# Antibody variants against ribosomal protein bL21

The target is large ribosomal subunit protein bL21: MSYAIFKHGGKQYKVVEGDIVLLDKMDKEPKALVELVEVLAVSKEGKLSCGKPFVNGAKIEAEVINEGRGKKVITFKKRRRKDSKTKRGFRRDFTRVRITKIVA

Starting antibody Fv, with heavy (HC) and light (LC) chains each numbered sequentially: VH: EVQLQQSGAELVRAGSSVKMSCKASGYTFTDHWINWVKQRPGQGLEWIGYIYPKSGSTKYNEKFKGKTTLTVDKSSSTAYMQLRSLTSEDSAVYFCAREVLGDYTSSLDYWGQGTTLTVSS VL: DISMTQGTSSLSARLGDRVTISCRASQDIYKFLNWYQQKPDGTVSLLIYYADNLQSGVPSRFSGSGSGTDYSLTISTLEQEDIATYFCQQNFRSELTFGGGTKLEIK

A model of the two together, with the target as the first chain:
Amino acid sequence: MSYAIFKHGGKQYKVVEGDIVLLDKMDKEPKALVELVEVLAVSKEGKLSCGKPFVNGAKIEAEVINEGRGKKVITFKKRRRKDSKTKRGFRRDFTRVRITKIVA
Amino acid sequence: EVQLQQSGAELVRAGSSVKMSCKASGYTFTDHWINWVKQRPGQGLEWIGYIYPKSGSTKYNEKFKGKTTLTVDKSSSTAYMQLRSLTSEDSAVYFCAREVLGDYTSSLDYWGQGTTLTVSS
Amino acid sequence: DISMTQGTSSLSARLGDRVTISCRASQDIYKFLNWYQQKPDGTVSLLIYYADNLQSGVPSRFSGSGSGTDYSLTISTLEQEDIATYFCQQNFRSELTFGGGTKLEIK
Repeated sequence: MSYAIFKHGGKQYKVVEGDIVLLDKMDKEPKALVELVEVLAVSKEGKLSCGKPFVNGAKIEAEVINEGRGKKVITFKKRRRKDSKTKRGFRRDFTRVRITKIVA
Repeated sequence: EVQLQQSGAELVRAGSSVKMSCKASGYTFTDHWINWVKQRPGQGLEWIGYIYPKSGSTKYNEKFKGKTTLTVDKSSSTAYMQLRSLTSEDSAVYFCAREVLGDYTSSLDYWGQGTTLTVSS
Repeated sequence: DISMTQGTSSLSARLGDRVTISCRASQDIYKFLNWYQQKPDGTVSLLIYYADNLQSGVPSRFSGSGSGTDYSLTISTLEQEDIATYFCQQNFRSELTFGGGTKLEIK
């Protein structure tokens, strides 16, 4: 029963081994190996290690499944009419990965 | 219809090299990985490595590093495997197989008929 | 390295029998497991992907199950054409590994 929390692209992710996660695009070919080293916390065998800000020696190994572009999302700016002239669809690019190992 | 047509049986001397082929048809060759698999007589399947035809990127089973070179020719939709410094341990049937990638997993969905290699002393 | 073990190397059953073939991984592979059939003529084909998904064109008498380290392939009603060797294969890591195979014969 192990999990980790890591930071990528200004976002935090809580993962276990075997998870499939959509990360901010990394421009990686499918099957590429990636390491995520900004690990904020790791829980292994009930023991929690918290970083200050990162847990020393911790990393997350993952393999790239594919990359893509998310569904078109139309954003309406609530506060100002000026923002509505930038109204257009935008898509979030992602890298889909499989979490293969939590090292701590 | 997807097909992987492998080159014919080979009888070669120990110490030499061999290059076998796997010609793909019925799909866009550059969209899918090609894996190579070894099967010695009466034994199971052993993964050798893969190649991505679009980029030429490869990965090898550590056991086959230094023994094996995987290449592709995009213009002929053909993958190649070269084995060097042949010994009797290299006598086997060698398969190529297409790897299809889904959103969460992959599989070897089409296989070639196999190429039999016999290494003589 | 993730090793795959098929504890039974050879299996005999009668036509119409329910047959179950087992496969064990050396670690959790989170259902990243495929099953392949090798006919006596050497032809290999995909049967099951991601532990329990039936490949297109494969008869519905085949099914897969399992999680964690323990997986099974089941043939609900054995037919003559099912004489083959069956291999499990993990793809949780890109370094693929196969089980040793289970040869199925009809008695």

All structures and shifts in binding described here come from computation, not from measurement.

## The Glu29 loop and the strand around Arg98

HC Y52T, in CDR-H2, lowers predicted affinity. The tyrosine packs against Glu29 in a target loop, whereas threonine makes no lasting contact, probably because it is too short. A new salt bridge between LC Arg93 and the target's Glu61 does not make up the difference.

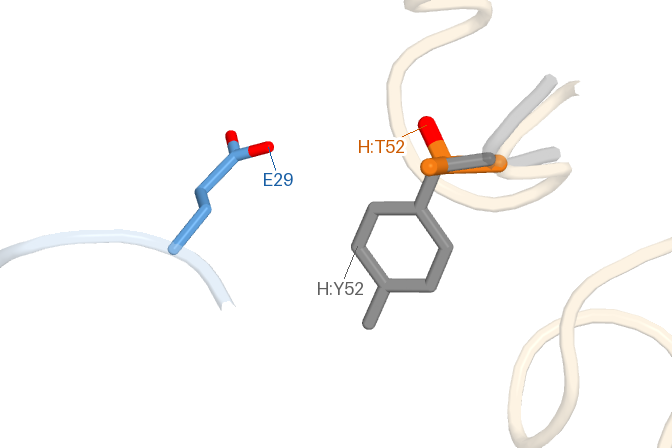
HC Y52T beside target Glu29, with the old side chain in gray, the new one in orange and target residues in blue. Here and below, any dashes link polar atoms that lie close in one sampled model; some don't hold up in repeat predictions, and the text doesn't count them.

With LC F92I, in CDR-L3, predicted affinity is much lower. LC Phe92 lies against the target's Gly18, Arg98 and Thr100, and its backbone hydrogen-bonds to Arg98. The isoleucine variant cannot be placed reliably on the target, so its contacts are unknown. A flat ring may cover this strand surface in a way that a branched side chain cannot.

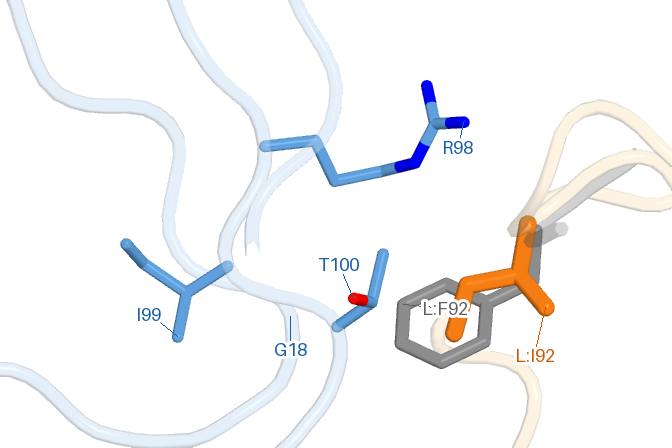
LC F92I, overlaid on the parent's pose, with target Gly18, Arg98, Ile99 and Thr100.

HC S55R+D103W+Y104L gives lower predicted affinity than the parent sequence. In CDR-H2, HC Arg55 replaces a hydrogen bond to target Glu29 with a salt bridge. In CDR-H3, HC Trp103 still packs against target Arg96 but lacks the aspartate's salt bridge and backbone hydrogen bond, while HC Leu104 only grazes target Ile20, where the tyrosine packed. The CDR-H3 losses may outweigh the new charge pair, though the three effects cannot be separated.

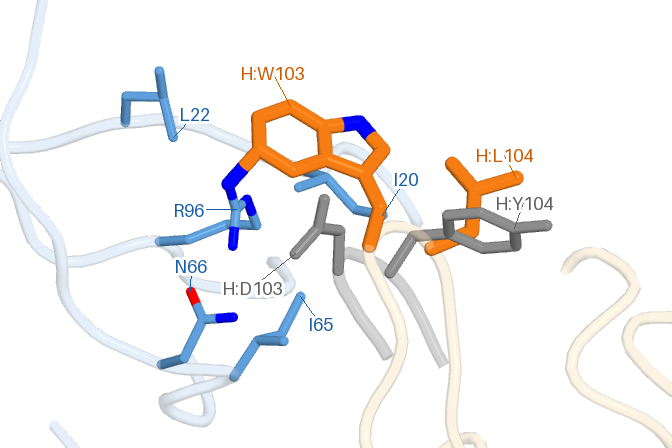
HC D103W+Y104L with target Ile20, Leu22, Ile65, Asn66 and Arg96.

Predicted affinity also falls with HC S57N in CDR-H2. Both serine and asparagine hydrogen-bond to the target's Glu29, so the contacts do not explain the result.

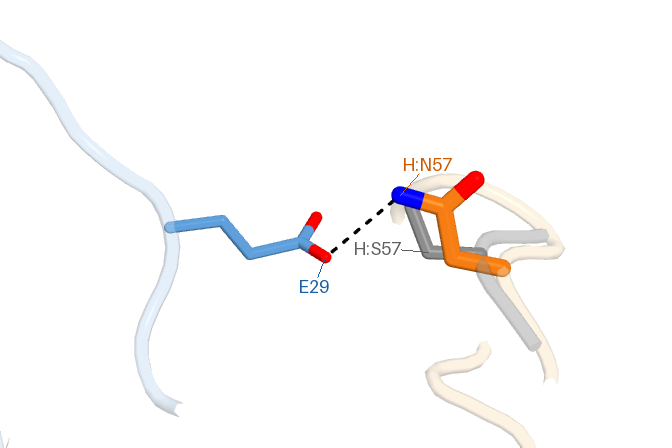
HC S57N next to target Glu29.

Combining HC Y52R+S55E with LC F92H makes predicted affinity much lower, and no dependable complex emerges. The changes replace two partners of target Glu29 and the phenyl ring that rests on the target's Gly18, Arg98 and Thr100. HC Glu55 could repel Glu29, and histidine is smaller and more polar than phenylalanine, but no single cause is established.

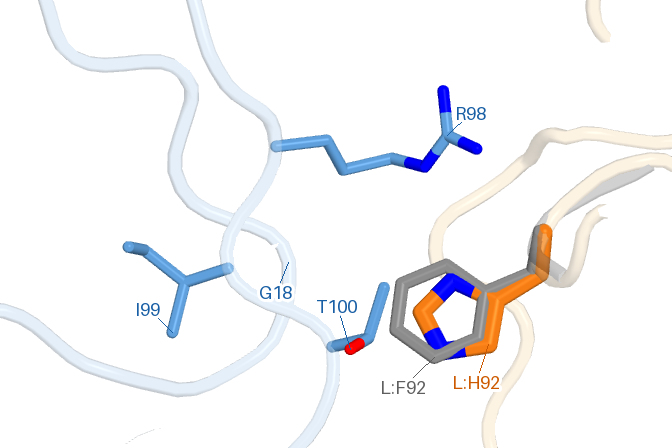
LC F92H, superimposed on the parent's pose, with target Gly18, Arg98, Ile99 and Thr100.

LC F92L on its own lowers predicted affinity sharply. Leucine keeps the backbone hydrogen bond to target Arg98 and the packing on Thr100, but no longer packs against Gly18 or Arg98. LC Phe32 picks up the Gly18 contact, while HC Asp103 loses its backbone hydrogen bond to target Arg96. Together with the isoleucine result, this suggests that LC position 92 needs the breadth of the ring as well as hydrophobicity.

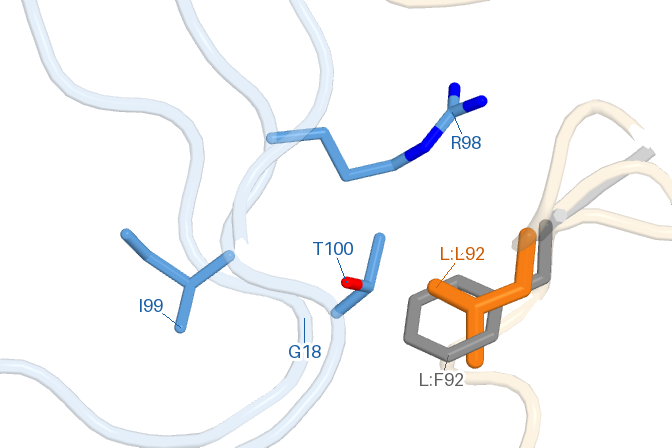
LC F92L among target Gly18, Arg98, Ile99 and Thr100.

## The patches at Glu17 and Lys31

For LC Y30M, in CDR-L1, predicted affinity is much lower. The tyrosine hydrogen-bonds to the target's Glu17 and packs against Glu17 and Gly18. Methionine offers neither a ring nor a hydroxyl, which may be why the variant finds no convincing position on the target.

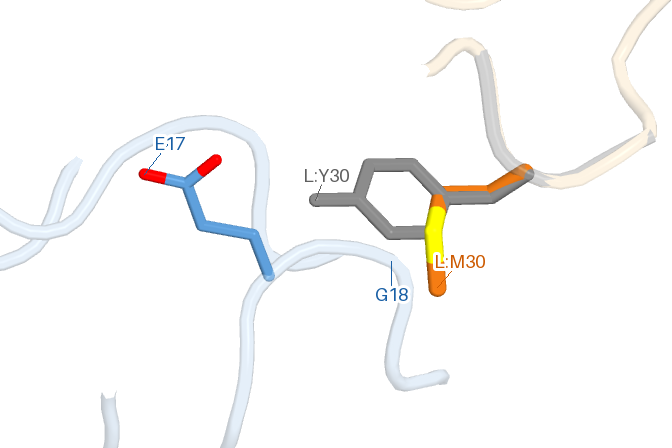
LC Y30M, laid over the parent's pose, with target Glu17 and Gly18.

HC W33L, in CDR-H1, raises predicted affinity. Tryptophan packs against the target's Pro30 and Lys31. Leucine keeps only Lys31, and HC Tyr52 now reaches Pro30. A smaller nonpolar side chain may let the neighboring residues settle more closely around this part of the target. This variant becomes the parent sequence.

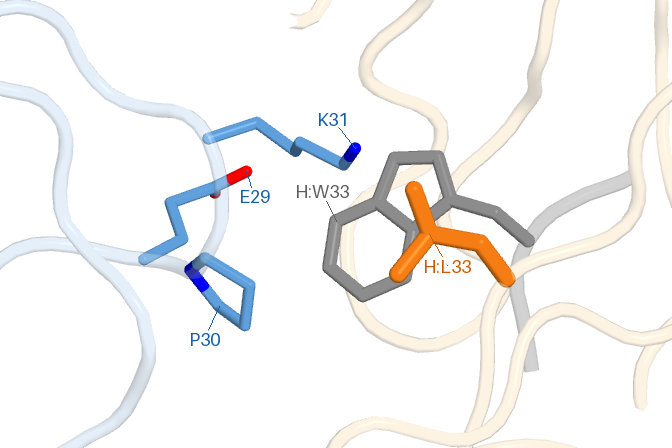
HC W33L with target Glu29, Pro30 and Lys31.

Against the new parent, LC Y30L+F32I+R93Y has lower predicted affinity. In CDR-L1, LC Leu30 gives up the target's Glu17 and Gly18 for Thr100, and LC Ile32 keeps Arg98 but loses Ile20. In CDR-L3, LC Tyr93 leaves target Thr100 and merely brushes the target's Leu33.

The effects spread further. LC Asn91 gains a hydrogen bond to target Lys31, but both it and LC Phe92 lose their backbone hydrogen bonds to Arg98, and HC Asp103 stops packing against Arg96. The light chain appears to shift on the target, though which change drives this is unclear.

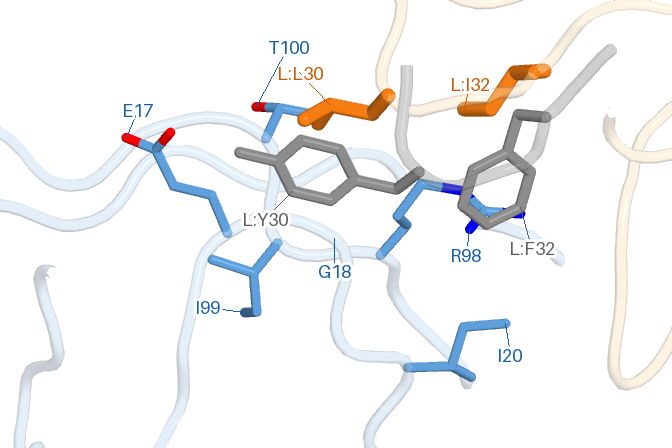
LC Y30L+F32I with target Glu17, Gly18, Ile20, Arg98, Ile99 and Thr100.

With HC L33F+Y104I and LC L33V together, predicted affinity is higher. HC Phe33 packs against both Pro30 and Lys31 of the target, restoring the Pro30 contact with a smaller ring than tryptophan's. HC Ile104 packs against target Ile20 as the tyrosine did, a natural pairing of aliphatic side chains. LC position 33, in CDR-L1, has no persistent target contact before or after, so any effect there is presumably indirect. The gain belongs to the set, and all three changes are carried into the parent sequence.

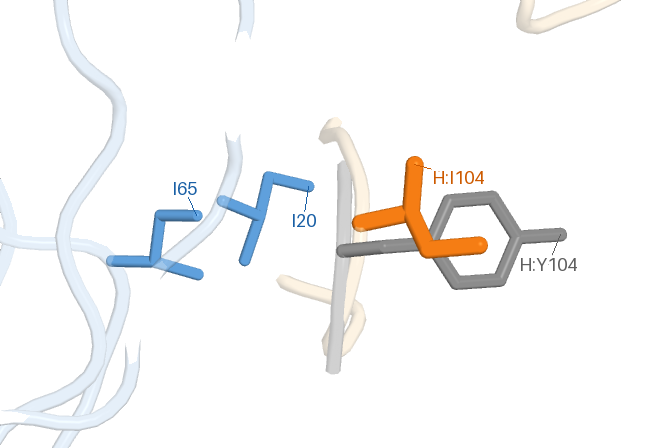
HC Y104I with target Ile20 and Ile65.

## The rim from Glu29 to Thr100

HC Y52V with LC F92L+S94Q leaves predicted affinity far below that of this parent. HC Val52 loses the tyrosine's packing on target Glu29 and Pro30. LC Leu92 only skims the target's Glu63, Arg98 and Thr100, and its backbone hydrogen bond is gone. In CDR-L3, LC Gln94 reaches further than serine, which hardly met Glu63: it packs against target Lys31 and Glu63 and hydrogen-bonds to the Lys31 backbone.

LC Phe32 gains target Gly18, but HC Phe33 loses Pro30, and HC Ser55 and Ser57 both release Glu29. Removing the two rings probably costs more than the glutamine adds, consistent with the single changes at those positions.

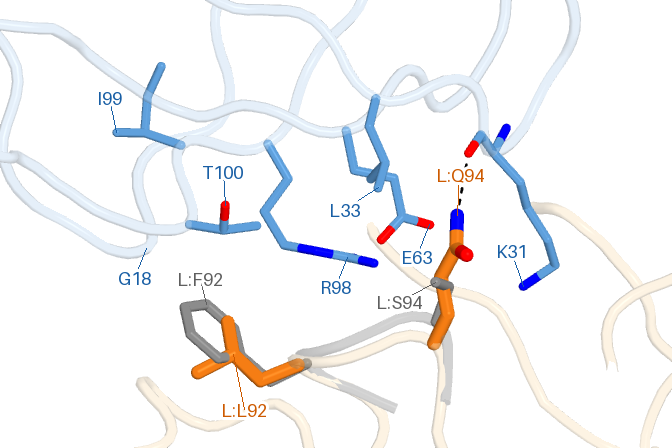
LC F92L+S94Q with target Gly18, Lys31, Leu33, Glu63, Arg98, Ile99 and Thr100.

HC F33R brings a large drop in predicted affinity, and the complex can no longer be modelled with confidence. Phenylalanine gives the target's Pro30 and Lys31 a nonpolar surface to rest on. Arginine would put a positive charge beside that lysine, a plausible source of the loss.

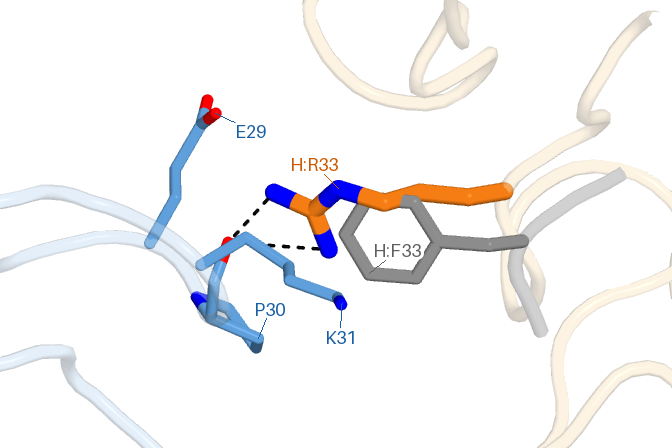
HC F33R near target Glu29, Pro30 and Lys31.

Predicted affinity is much lower for HC Y52I with LC Y30F+F32V. HC Ile52 holds target Glu29 but not Pro30. LC Phe30 still packs against target Glu17 and Gly18 but has no hydroxyl for the hydrogen bond, and LC Val32 scarcely reaches Arg98, where phenylalanine packed. HC Ile104 gains a backbone hydrogen bond to Arg98 as LC Phe92 loses one. Several small losses may add up here, so the value of the hydroxyl alone remains unknown.

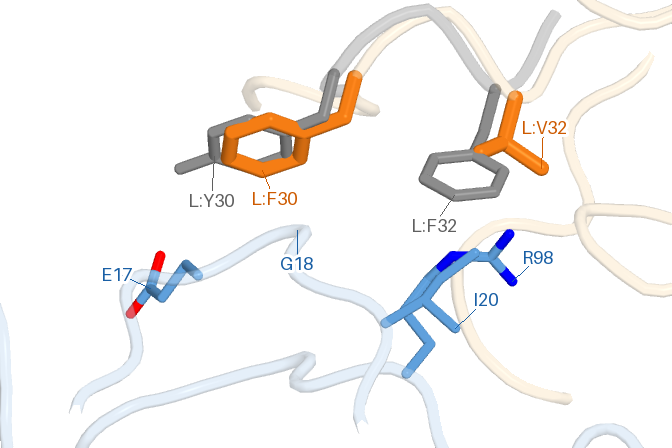
LC Y30F+F32V with target Glu17, Gly18, Ile20 and Arg98.

HC S55P leaves predicted affinity about the same. Proline packs against target Glu29 in place of the serine's hydrogen bond, and HC Tyr52 loses its own packing there. The exchange seems roughly even, suggesting that this hydrogen bond is replaceable. The parent sequence keeps serine.

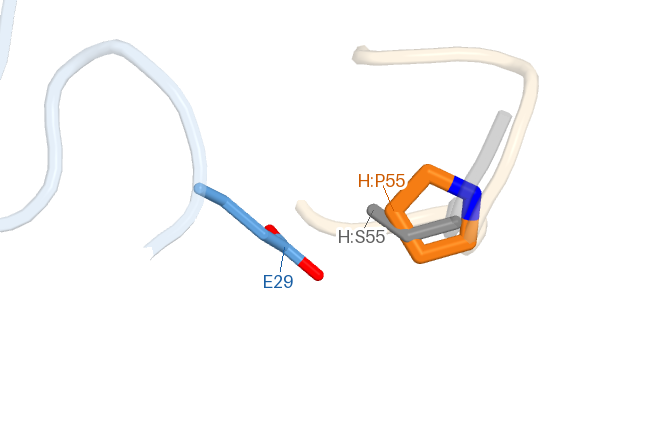
HC S55P beside target Glu29.

HC F33Y+I104V with LC F92Y gives much lower predicted affinity. HC Tyr33 keeps the packing on target Pro30 and Lys31 and adds a hydrogen bond to the Pro30 backbone, while HC Val104 still packs against Ile20. LC Tyr92 retains its contacts with target Arg98 and Thr100 and adds hydrogen bonds to the backbone of Ile99 and Thr100, but loses Gly18. These contacts do not readily explain so large a fall. Burying two hydroxyls may cost more than their hydrogen bonds return, but none of the changes is tested alone.

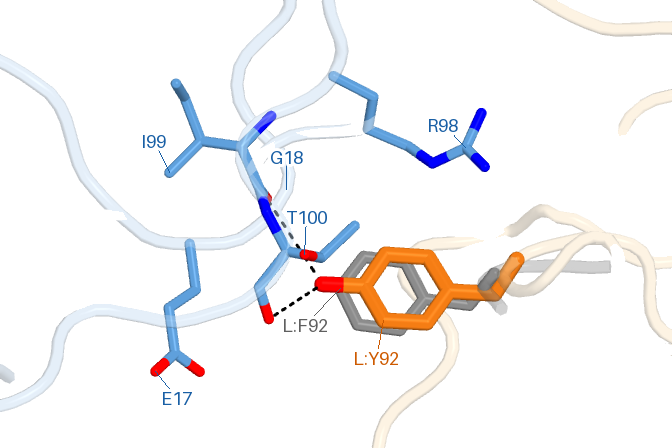
LC F92Y with target Glu17, Gly18, Arg98, Ile99 and Thr100.

## What the target asks of a binder

The best design differs from the start by HC W33F+Y104I and LC L33V. Its predicted affinity is much higher than the starting antibody's, and its interface is modelled with confidence.

Its sequence is: VH: EVQLQQSGAELVRAGSSVKMSCKASGYTFTDHFINWVKQRPGQGLEWIGYIYPKSGSTKYNEKFKGKTTLTVDKSSSTAYMQLRSLTSEDSAVYFCAREVLGDITSSLDYWGQGTTLTVSS VL: DISMTQGTSSLSARLGDRVTISCRASQDIYKFVNWYQQKPDGTVSLLIYYADNLQSGVPSRFSGSGSGTDYSLTISTLEQEDIATYFCQQNFRSELTFGGGTKLEIK

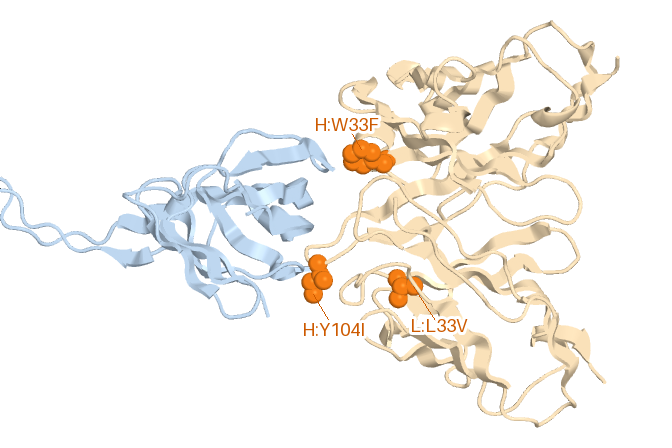
The whole final complex, with the target in pale blue, the binder in pale orange and the side chains that differ from the start as orange spheres.

On the light chain, the predictions favor phenylalanine at LC 92, spanning the target's Gly18, Arg98 and Thr100, and tyrosine at LC 30, against Glu17 and Gly18. Every variant replacing either has lower predicted affinity. LC Phe32 also seems worth keeping against target Arg98, although it is only changed in combinations.

Around the target's Glu29, Pro30 and Lys31, the predictions favor tyrosine at HC 52 and a nonpolar side chain smaller than tryptophan at HC 33, either leucine or, as in the best design, phenylalanine. Serine is preferred to asparagine at HC 57, while HC 55 accepts serine or proline. HC Ile104 covers target Ile20. The best design also retains salt bridges from HC Glu99 to target Lys31 and from HC Asp103 to target Arg96, though neither is tested in isolation.

The predictions argue against aliphatic replacements for LC Phe92 or LC Tyr30, short side chains at HC 52, and a positive charge at HC 33. Added hydrogen bonds or salt bridges alone are a poor guide, since several variants gain them and still have lower predicted affinity.